# Engineering an antibody Fv against a HigA family antidote protein

The target was a HigA family addiction module antidote protein from Labilibaculum.

Target sequence: MRQSITKAMKTIDNLTPYIATHLGEVLSDELEANGITQTEFSKTTGINKNLLTEIIEGKQNINGELSIMLEQALGIHAEYWLELQKNYESDRTKIEVTNKAC

Starting Fv, with VH and VL each numbered sequentially: VH: QVQLVQSGAEVKKPGASVKVSCKASGYTFTDYGLNWVRQAPGQGLEWMGWINPSKGLTNYAQKVQGRVTMTADTSTSTAYMDLRSLRSDDTAVYYCARGLDYEGVLEMDVWGQGTTVTVSS VL: DIVMTQTPLSLSVTPGQPASISCKSSQSLDIFDPPSFLYWYLQKPGQPPQLLIYKVSNRFSGVPDRFSGSGSGTDFTLKISRVEAEDVGIYYCMQDGQAPDTFGQGTKVEIK

Predicted complex (target, then binder):
């Protein structure tokens, strides 16, 4: 009982990230790897040019419709993009809680 | 100097297809996207879609989705627009227009001379 | 799709007098801060369209300075300070912030 709780707490500490990664960084890396500019990607997908910039800079999140557009354009499942977003919010909260506990 | 030269006029029957060519010169063909825009007689301008010639990326207007294919041959600096299952309301002048440079600043800054496509029974 | 609405649809101008053309978008072109991807084209009789103004207010190379563009949000204006005979034709606004690219219906400018 007590050992199981302590092991779970150590596991949680090992899973606390040093930084939270927004899906926009992953999207930017995918575009760069494929040699596609943001402007080209906007034109190809129909995503608003300024919205795409905001997403890549981590200033805007995506919705289900946009996640499907990303899947259609890049061949990466919409659920993956939404999970990256969910993980970003969770990781950011964990980092904030850890920093305040000092 | 920068020039887009299109293929000649076409007369087609309903149900046929047309393939319009657009030959680029005076610039690096793979550095720019290419739009296709049409204009029915006495009407305004209607965007049909665009292509990135080097990567083959395309986006088509919903009205022509499923009937249009845009391609490019980088070895000849020539883009093509193939419109299938022609209808009388496809009668128009078809333009190619250069756009989407590296910086994404200019759009449709150079236009071809236009290709008249007439669809009649 | 972003609908572009031009007014007036037709304009008859005495030579040397100013002209003003309005273009309104169905949604803001500045939602996520400038730049606005708003363009103006002129189609002279029997010719393909030609670029006049890019990104709201920038004159394309070789365009006379009697042409000026302005606006923001949903409201954009093209002004011709003194209309000349060579300015006759149909003027179109166009947005390229979000595909599909969409044009206004056009404004025909004629000389009285």
């Amino acid at each position: 009982m007590r050992q199981s709780i302590t092991k779970a707490m150590k596991t949680i500490d090992n899973l606390t990230p040093y930084i939270a990664t927004h899906l926009g960084e992953v999207l930017s890396d995918e575009l760069e790897a494929n040699g596609i500019t943001q402007t080209e990607f906007s034109k190809t997908t129909g995503i608003n040019k300024n919205l795409l910039t905001e997403i890549i800079e981590g200033k805007q999140n995506i919705n289900g419709e946009l996640s499907i557009m990303l899947e259609q354009a890049l061949g990466i499942h919409a659920e993956y993009w939404l999970e990256l977003q969910k993980n970003y919010e969770s990781d950011r909260t964990k980092i904030e809680v850890t920093n305040k506990a000092c | 100097q920068v020039q887009l030269v299109q293929s000649g006029a076409e007369v087609k029957k309903p149900g046929a297809s047309v393939k319009v060519s657009c030959k680029a010169s005076g610039y690096t063909f793979t550095d720019y996207g290419l739009n296709w825009v049409r204009q029915a007689p006495g009407q305004g301008l209607e965007w049909m879609g665009w292509i990135n010639p080097s990567k083959g990326l395309t986006n088509y207007a919903q009205k022509v989705q499923g009937r249009v294919t845009m391609t490019a041959d980088t070895s000849t600096s020539t883009a093509y627009m193939d419109l299938r299952s022609l209808r009388s309301d496809d009668t128009a002048v078809y333009y190619c227009a250069r756009g989407l440079d590296y910086e994404g600043v200019l759009e449709m800054d150079v236009w071809g001379q236009g290709t008249t496509v007439t669809v009649s029974s | 799709d972003i609908v572009m609405t031009q007014t007036p649809l037709s304009l008859s101008v005495t030579p040397g007098q100013p002209a003003s053309i309005s273009c309104k978008s169905s949604q803001s072109l500045d939602i996520f801060d400038p730049p606005s991807f708003l363009y103006w084209y002129l189609q002279k009789p029997g010719q393909p369209p030609q670029l006049l103004i890019y990104k709201v207010s920038n004159r394309f190379s070789g365009v006379p300075d009697r042409f000026s563009g302005s606006g923001s949000g949903t409201d954009f204006t093209l002004k011709i300070s003194r209309v000349e005979a060579e300015d006759v034709g149909i003027y179109y606004c166009m947005q390229d912030g979000q595909a599909p690219d969409t044009f206004g219906q056009g404004t025909k400018v004629e000389i009285k």

All structures and binding outcomes described here were computed predictions, and none was measured experimentally.

## 1. VH G104Y + VL F32I

VH Gly104, in CDR-H3, grazed target Thr39, while VL Phe32, in CDR-L1, lay against target Asn50, Leu51, Glu54 and Gln60. The predicted result was much poorer binding. The mutant could not be placed reliably on the target, so neither replacement could be singled out. The starting design remained the parent, the best design so far.

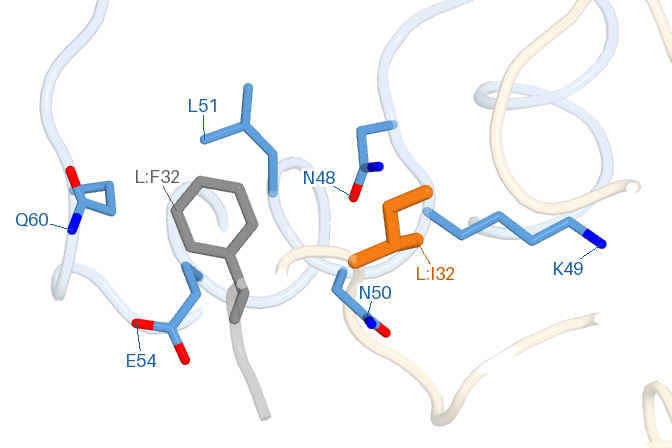
VL F32I overlaid on the parent's pose near target Asn50, Leu51, Glu54 and Gln60, with the old side chain gray, the new one orange and target residues blue. Only one of the repeated predictions is pictured each time, with dashes for its possible hydrogen bonds; the text goes by what most predictions agree on, which may be fewer bonds.

## 2. VH V105S

VH Val105, in CDR-H3, had no lasting contact with the target. With serine there, the complex was predicted to form about as readily, and the parent was kept. Serine made no steady contact either, which probably explained the indifference. Elsewhere, VL Asp33 came near the like-charged target Glu54 without evident cost.

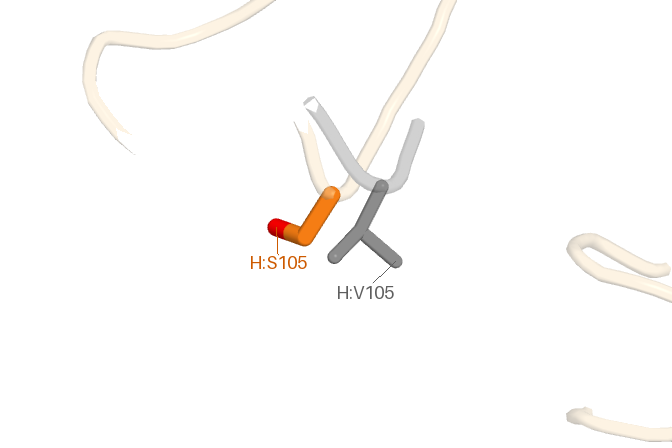
VH V105S, with no target residue near enough to draw.

## 3. VH N59Q + VL F37D

VH Asn59, in CDR-H2, hydrogen-bonded to the backbone of target Lys43 and rested against Thr44 in the same helix. VL Phe37, in CDR-L1, leaned on target Lys49. The predicted effect on affinity was severely detrimental, and the mutant was discarded. No dependable complex emerged. Glutamine may have been too long for the backbone bond, or aspartate too short and polar to cover the lysine's hydrocarbon stem.

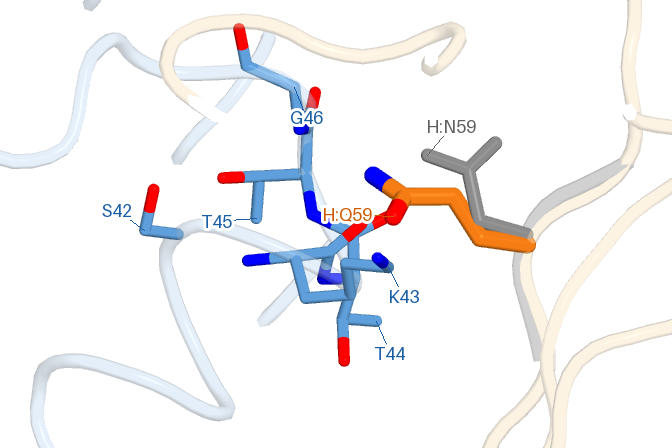
VH N59Q overlaid on the parent's pose beside target Lys43 and Thr44.

## 4. VL I31S

VL Ile31, in CDR-L1, made no persistent target contact. The serine mutant was predicted to bind about as well and was not retained. Ser31 brushed target Asn50, and VH Trp50 gained contact with target Thr44, changes apparently too small to matter.

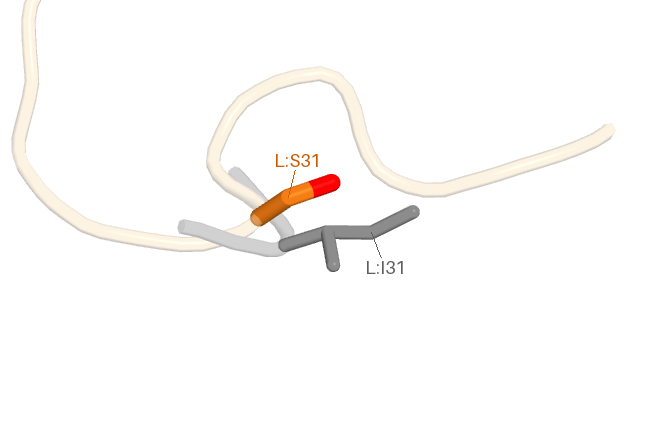
VL I31S, with no target residue within drawing range.

## 5. VH K55L + VL Q98N

VH Lys55, in CDR-H2, formed a salt bridge with target Glu40 and a hydrogen bond to the backbone of target Gly35. VL Gln98, in CDR-L3, touched and hydrogen-bonded to target Asn48. The expected effect was far weaker binding, so the parent stood. No trustworthy binding mode was found. Leucine could supply neither of lysine's polar interactions, and the shorter asparagine may have fallen short of its partner.

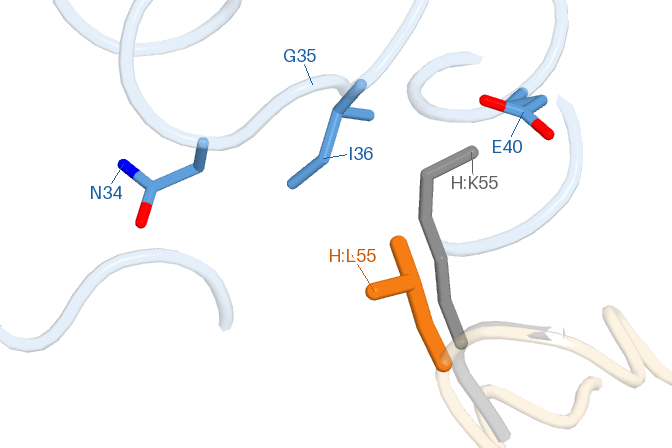
VH K55L near target Gly35, Ile36 and Glu40.

## 6. VH E107M + VL G97K

VH Glu107, in CDR-H3, paired with the positive charge of target Lys43. VL Gly97, in CDR-L3, shared a main-chain hydrogen bond with target Lys49. The computed verdict was much poorer binding, and both replacements were dropped. The mutant had no convincing position on the target. Repulsion between the new lysine and target Lys49 was plausible, but could not be separated from the effect of methionine.

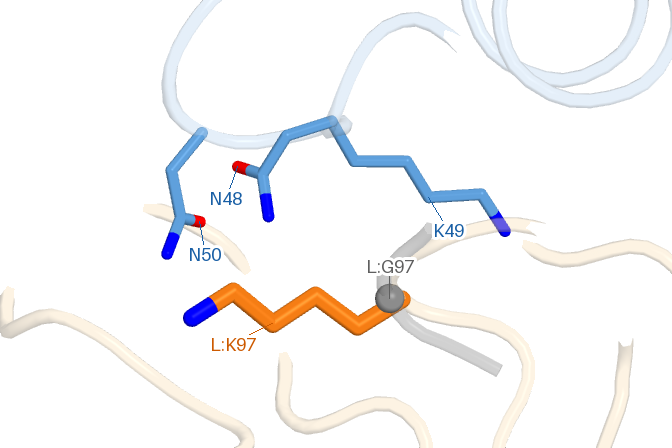
VL G97K beside target Asn48, Lys49 and Asn50.

## 7. VH G104Y + VL F32Y

VH Gly104 lay at the edge of target Thr39, and VL Phe32 covered the patch around target Asn50 and Glu54. With tyrosine at both positions, the complex was predicted to form far less readily, and the parent was kept. No reliable contacts could be read. Sharing G104Y with mutant 1 suggested that a large ring did not suit that spot, although it was never tested alone.

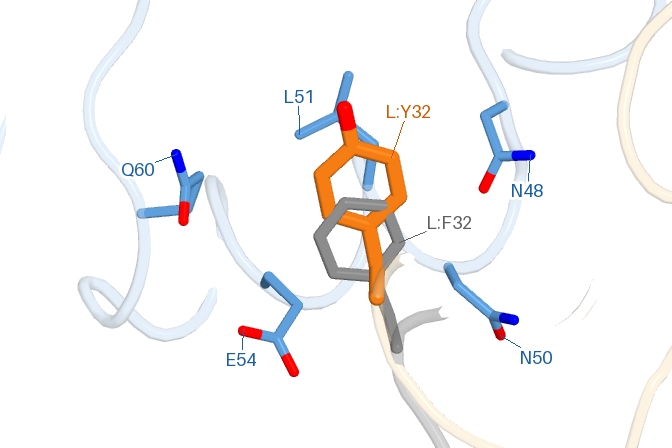
VL F32Y near target Asn50, Leu51, Glu54 and Gln60.

## 8. VH N52S

VH Asn52, in CDR-H2, hydrogen-bonded to target Glu40. The predicted effect on affinity was beneficial, and this mutant became the parent. Ser52 bonded to the same glutamate, so the contacts alone did not explain the gain. Its smaller side chain may have fitted more easily against the helix.

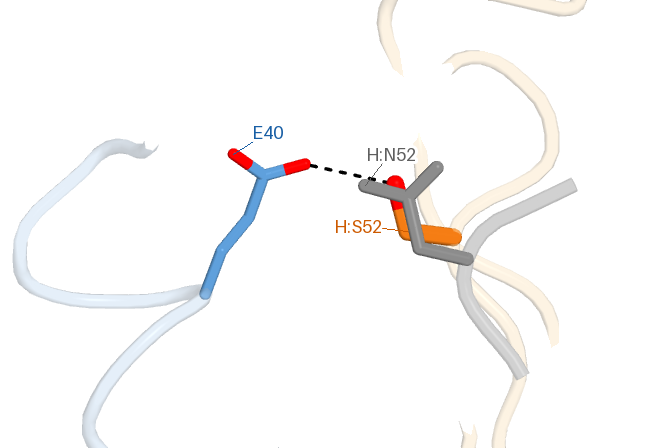
VH N52S beside target Glu40.

## 9. VL I31S + VL G97L

In the new parent, VL Ile31 rested on target Asn48, and VL Gly97 held its main-chain bond to target Lys49. The double mutant was predicted to bind better, and both replacements were carried forward.

Leu97 preserved the main-chain bond and now covered target Asn48, while Ser31 skimmed target Asn50. VL Asp30 gained a backbone hydrogen bond to target Asn50, VL Phe32 exchanged target Gln60 for Thr53, and VH Lys55 reached target Ile36. Because I31S had been neutral in the earlier parent, leucine's added packing was the likelier cause, though serine may have made room for it.

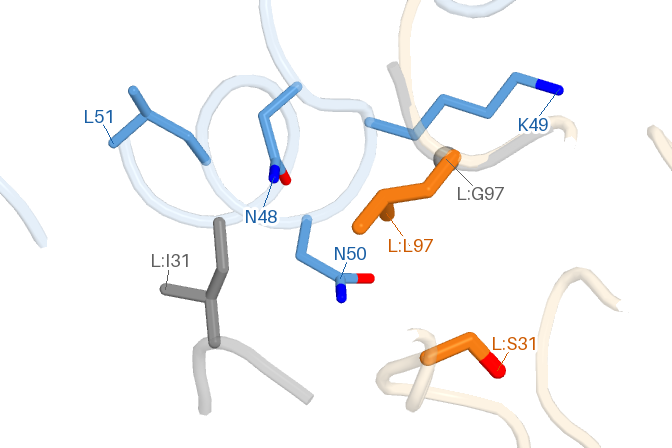
VL I31S + VL G97L near target Asn48, Lys49 and Asn50.

## 10. VH T58I + VH D101E

VH Thr58, in CDR-H2, only just reached target Thr44, and VH Asp101, in CDR-H3, had no stable target partner. Binding was expected to be neither stronger nor weaker, and the parent stayed. The new side chains were no more engaged than the old, suggesting that both positions were peripheral. VH Lys55 lost contact with target Ile36.

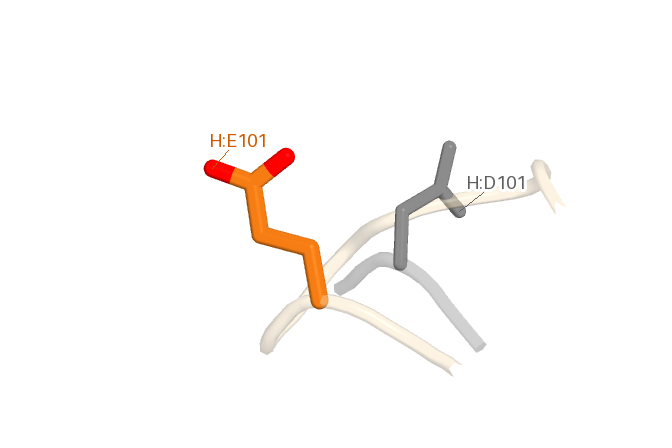
VH D101E, with no target residue close enough to show.

## 11. VH W50K + VH N59Q

VH Trp50, in CDR-H2, spanned target Glu40, Lys43 and Thr44, and VH Asn59 bonded to the backbone of that lysine. The prediction came down to much poorer binding, and the mutant was rejected. It yielded no credible complex. Trading a broad ring for a positive charge beside target Lys43 was one possible cause. N59Q, shared with mutant 3, was another.

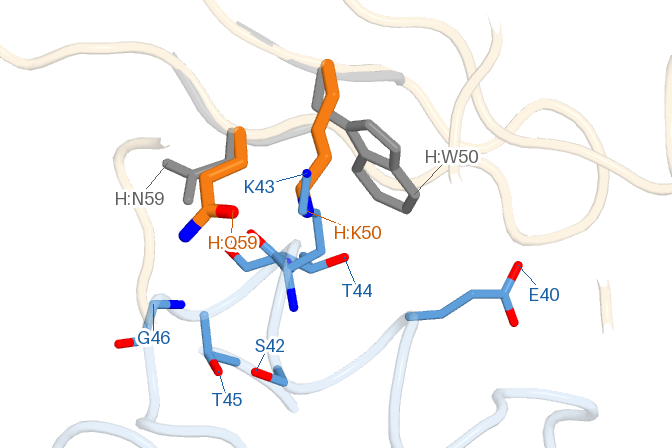
VH W50K + VH N59Q overlaid on the parent's pose near target Glu40, Lys43 and Thr44.

## 12. VH G104S + VH E107W

VH Gly104 lightly touched target Thr39, and VH Glu107 formed a salt bridge with target Lys43. After these replacements, the complex was predicted to form less readily, so neither was kept. Ser104 made no steady contact, and Trp107 lay against the lysine without pairing its charge. The bulky ring or the loss of glycine's flexibility may have strained CDR-H3.

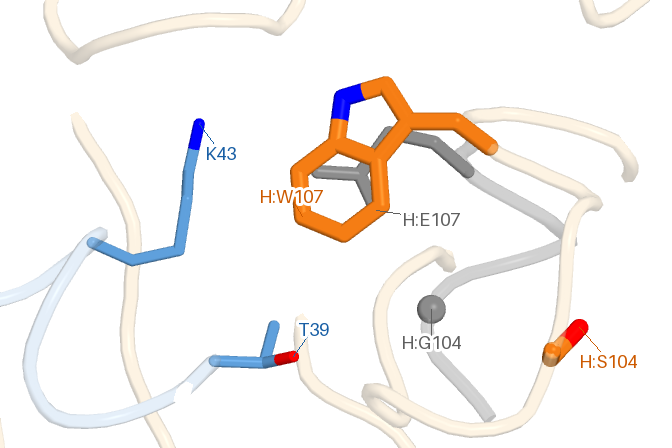
VH G104S + VH E107W near target Thr39 and Lys43.

## 13. VH W50Y + VH T58S

VH Trp50 covered target Glu40, Lys43 and Thr44, the last also grazed by VH Thr58. No appreciable effect on affinity was expected, and the parent was retained. Tyr50 lost the glutamate contact but kept the other two, Ser58 stayed marginal, and VH Trp47 came against target Lys43. A smaller aromatic ring thus seemed sufficient.

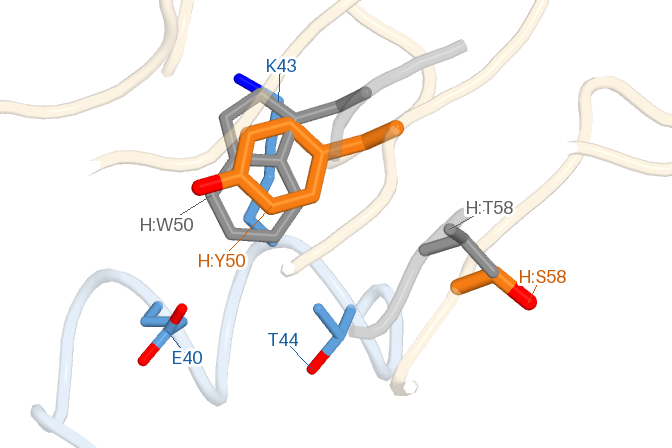
VH W50Y + VH T58S near target Glu40, Lys43 and Thr44.

## 14. VL F37L + VL D96L

VL Phe37 rested on target Lys49. VL Asp96, in CDR-L3, formed salt bridges with target Lys43 and Lys49 and a backbone hydrogen bond with the latter. This mutant was predicted to bind worse and was set aside. Leu37 scarcely reached target Lys49, and Leu96 merely brushed target Lys43. New packing of VL Leu97 against target Asn50 apparently could not offset the lost hold on target Lys49.

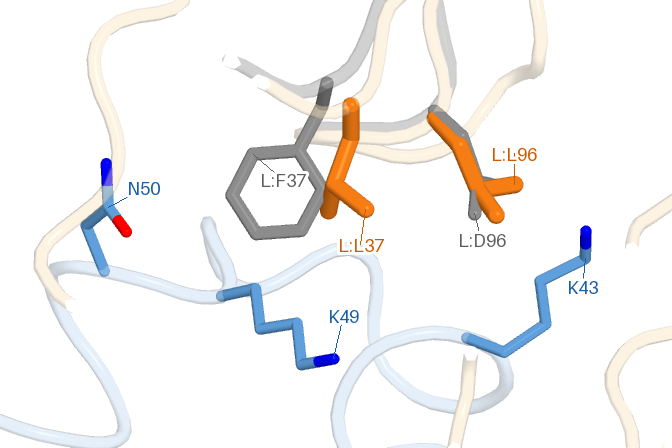
VL F37L + VL D96L near target Lys43, Lys49 and Asn50.

## 15. VH E107P + VL F32L

VH Glu107 paired with target Lys43. VL Phe32 lay on target Asn50, Thr53 and Glu54, with a backbone hydrogen bond to the asparagine. The expected effect was stronger binding, and the mutant became the parent.

Leu32 kept those contacts, whereas Pro107 had no steady target partner. VL Asp96 also lost its salt bridge to target Lys43, and VH Trp50 its contact with target Thr44. The contacts therefore did not explain the gain. Proline may have stiffened CDR-H3, or leucine may have fitted the helix better. Either way, the Glu107 salt bridge was dispensable in this setting.

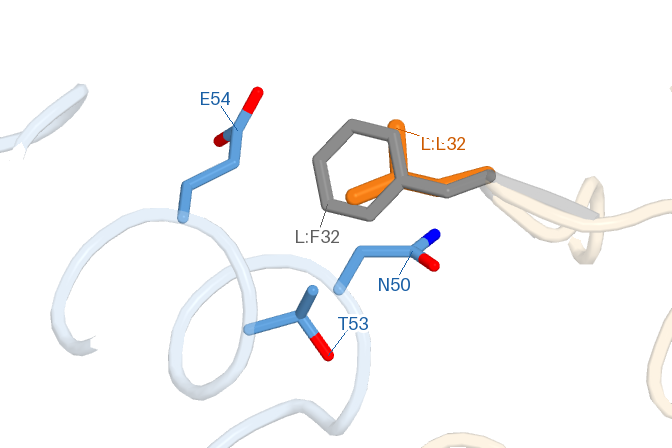
VL F32L beside target Asn50, Thr53 and Glu54.

## 16. VL D30M + VL Q98I

VL Asp30, in CDR-L1, made a backbone hydrogen bond to target Asn50, and VL Gln98 hydrogen-bonded to Asn48 in a target loop. The predicted outcome was much poorer binding, and the parent was kept. Met30 preserved the backbone bond, but Ile98 touched target Asn48 without bonding to it, and the Fv shifted on the target. Together with mutant 5, this suggested that glutamine's length and amide both mattered, although neither mutant isolated the position.

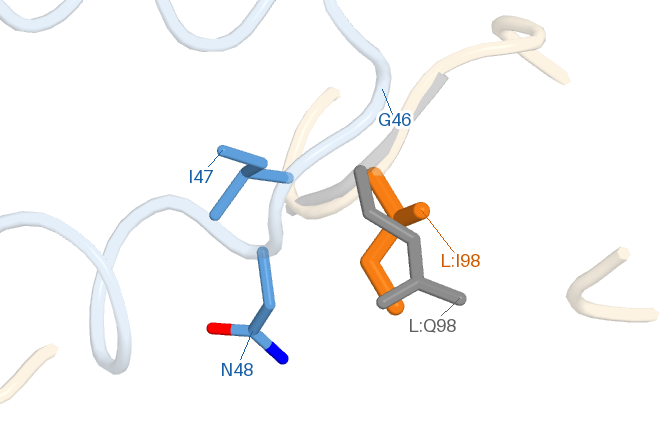
VL Q98I near target Gly46, Ile47 and Asn48.

## The final design

Mutant 15 was the best overall, carrying VH N52S + E107P and VL I31S + F32L + G97L. It was predicted to bind far better than the starting Fv, with moderate confidence in the modelled interface.

Final sequence: VH: QVQLVQSGAEVKKPGASVKVSCKASGYTFTDYGLNWVRQAPGQGLEWMGWISPSKGLTNYAQKVQGRVTMTADTSTSTAYMDLRSLRSDDTAVYYCARGLDYEGVLPMDVWGQGTTVTVSS VL: DIVMTQTPLSLSVTPGQPASISCKSSQSLDSLDPPSFLYWYLQKPGQPPQLLIYKVSNRFSGVPDRFSGSGSGTDFTLKISRVEAEDVGIYYCMQDLQAPDTFGQGTKVEIK

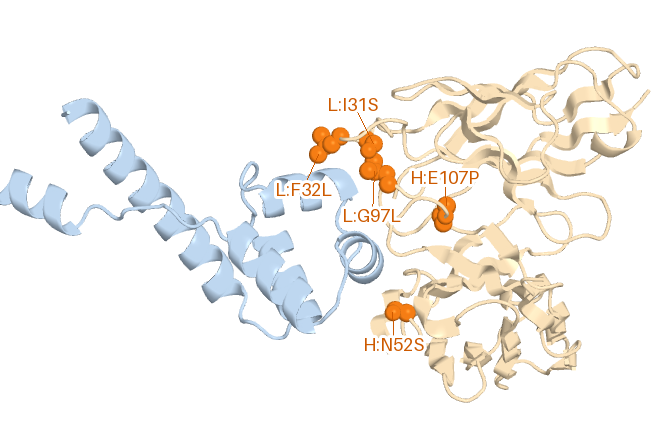
The whole final complex, with the target pale blue, the binder pale orange and side chains that differ from the start as orange spheres.

## What the target wanted from a binder

Around the target helix bearing Glu40, Lys43 and Thr44, the predictions favored an aromatic ring at VH 50 and a small serine at VH 52. They also supported keeping VH Lys55 opposite target Glu40 and VH Asn59 against the helix backbone. VL Asp101, never varied, supplied the remaining salt bridge to target Lys43.

Along target Asn48 to Glu54, they favored an aromatic side chain at VL 37 and an acid at VL 96 to hold target Lys49, with VL Leu97 and Gln98 against target Asn48. VL Ser31, Leu32 and Leu97 and VH Pro107 were favored only as members of pairs. VH 58, 101 and 105 appeared tolerant.

The predictions argued against large rings at VH 104 or 107, new lysines beside target Lys43 or Lys49, and hydrophobic replacements for VH Lys55, VL Asp96 or VL Gln98, though each warning rested on double mutants.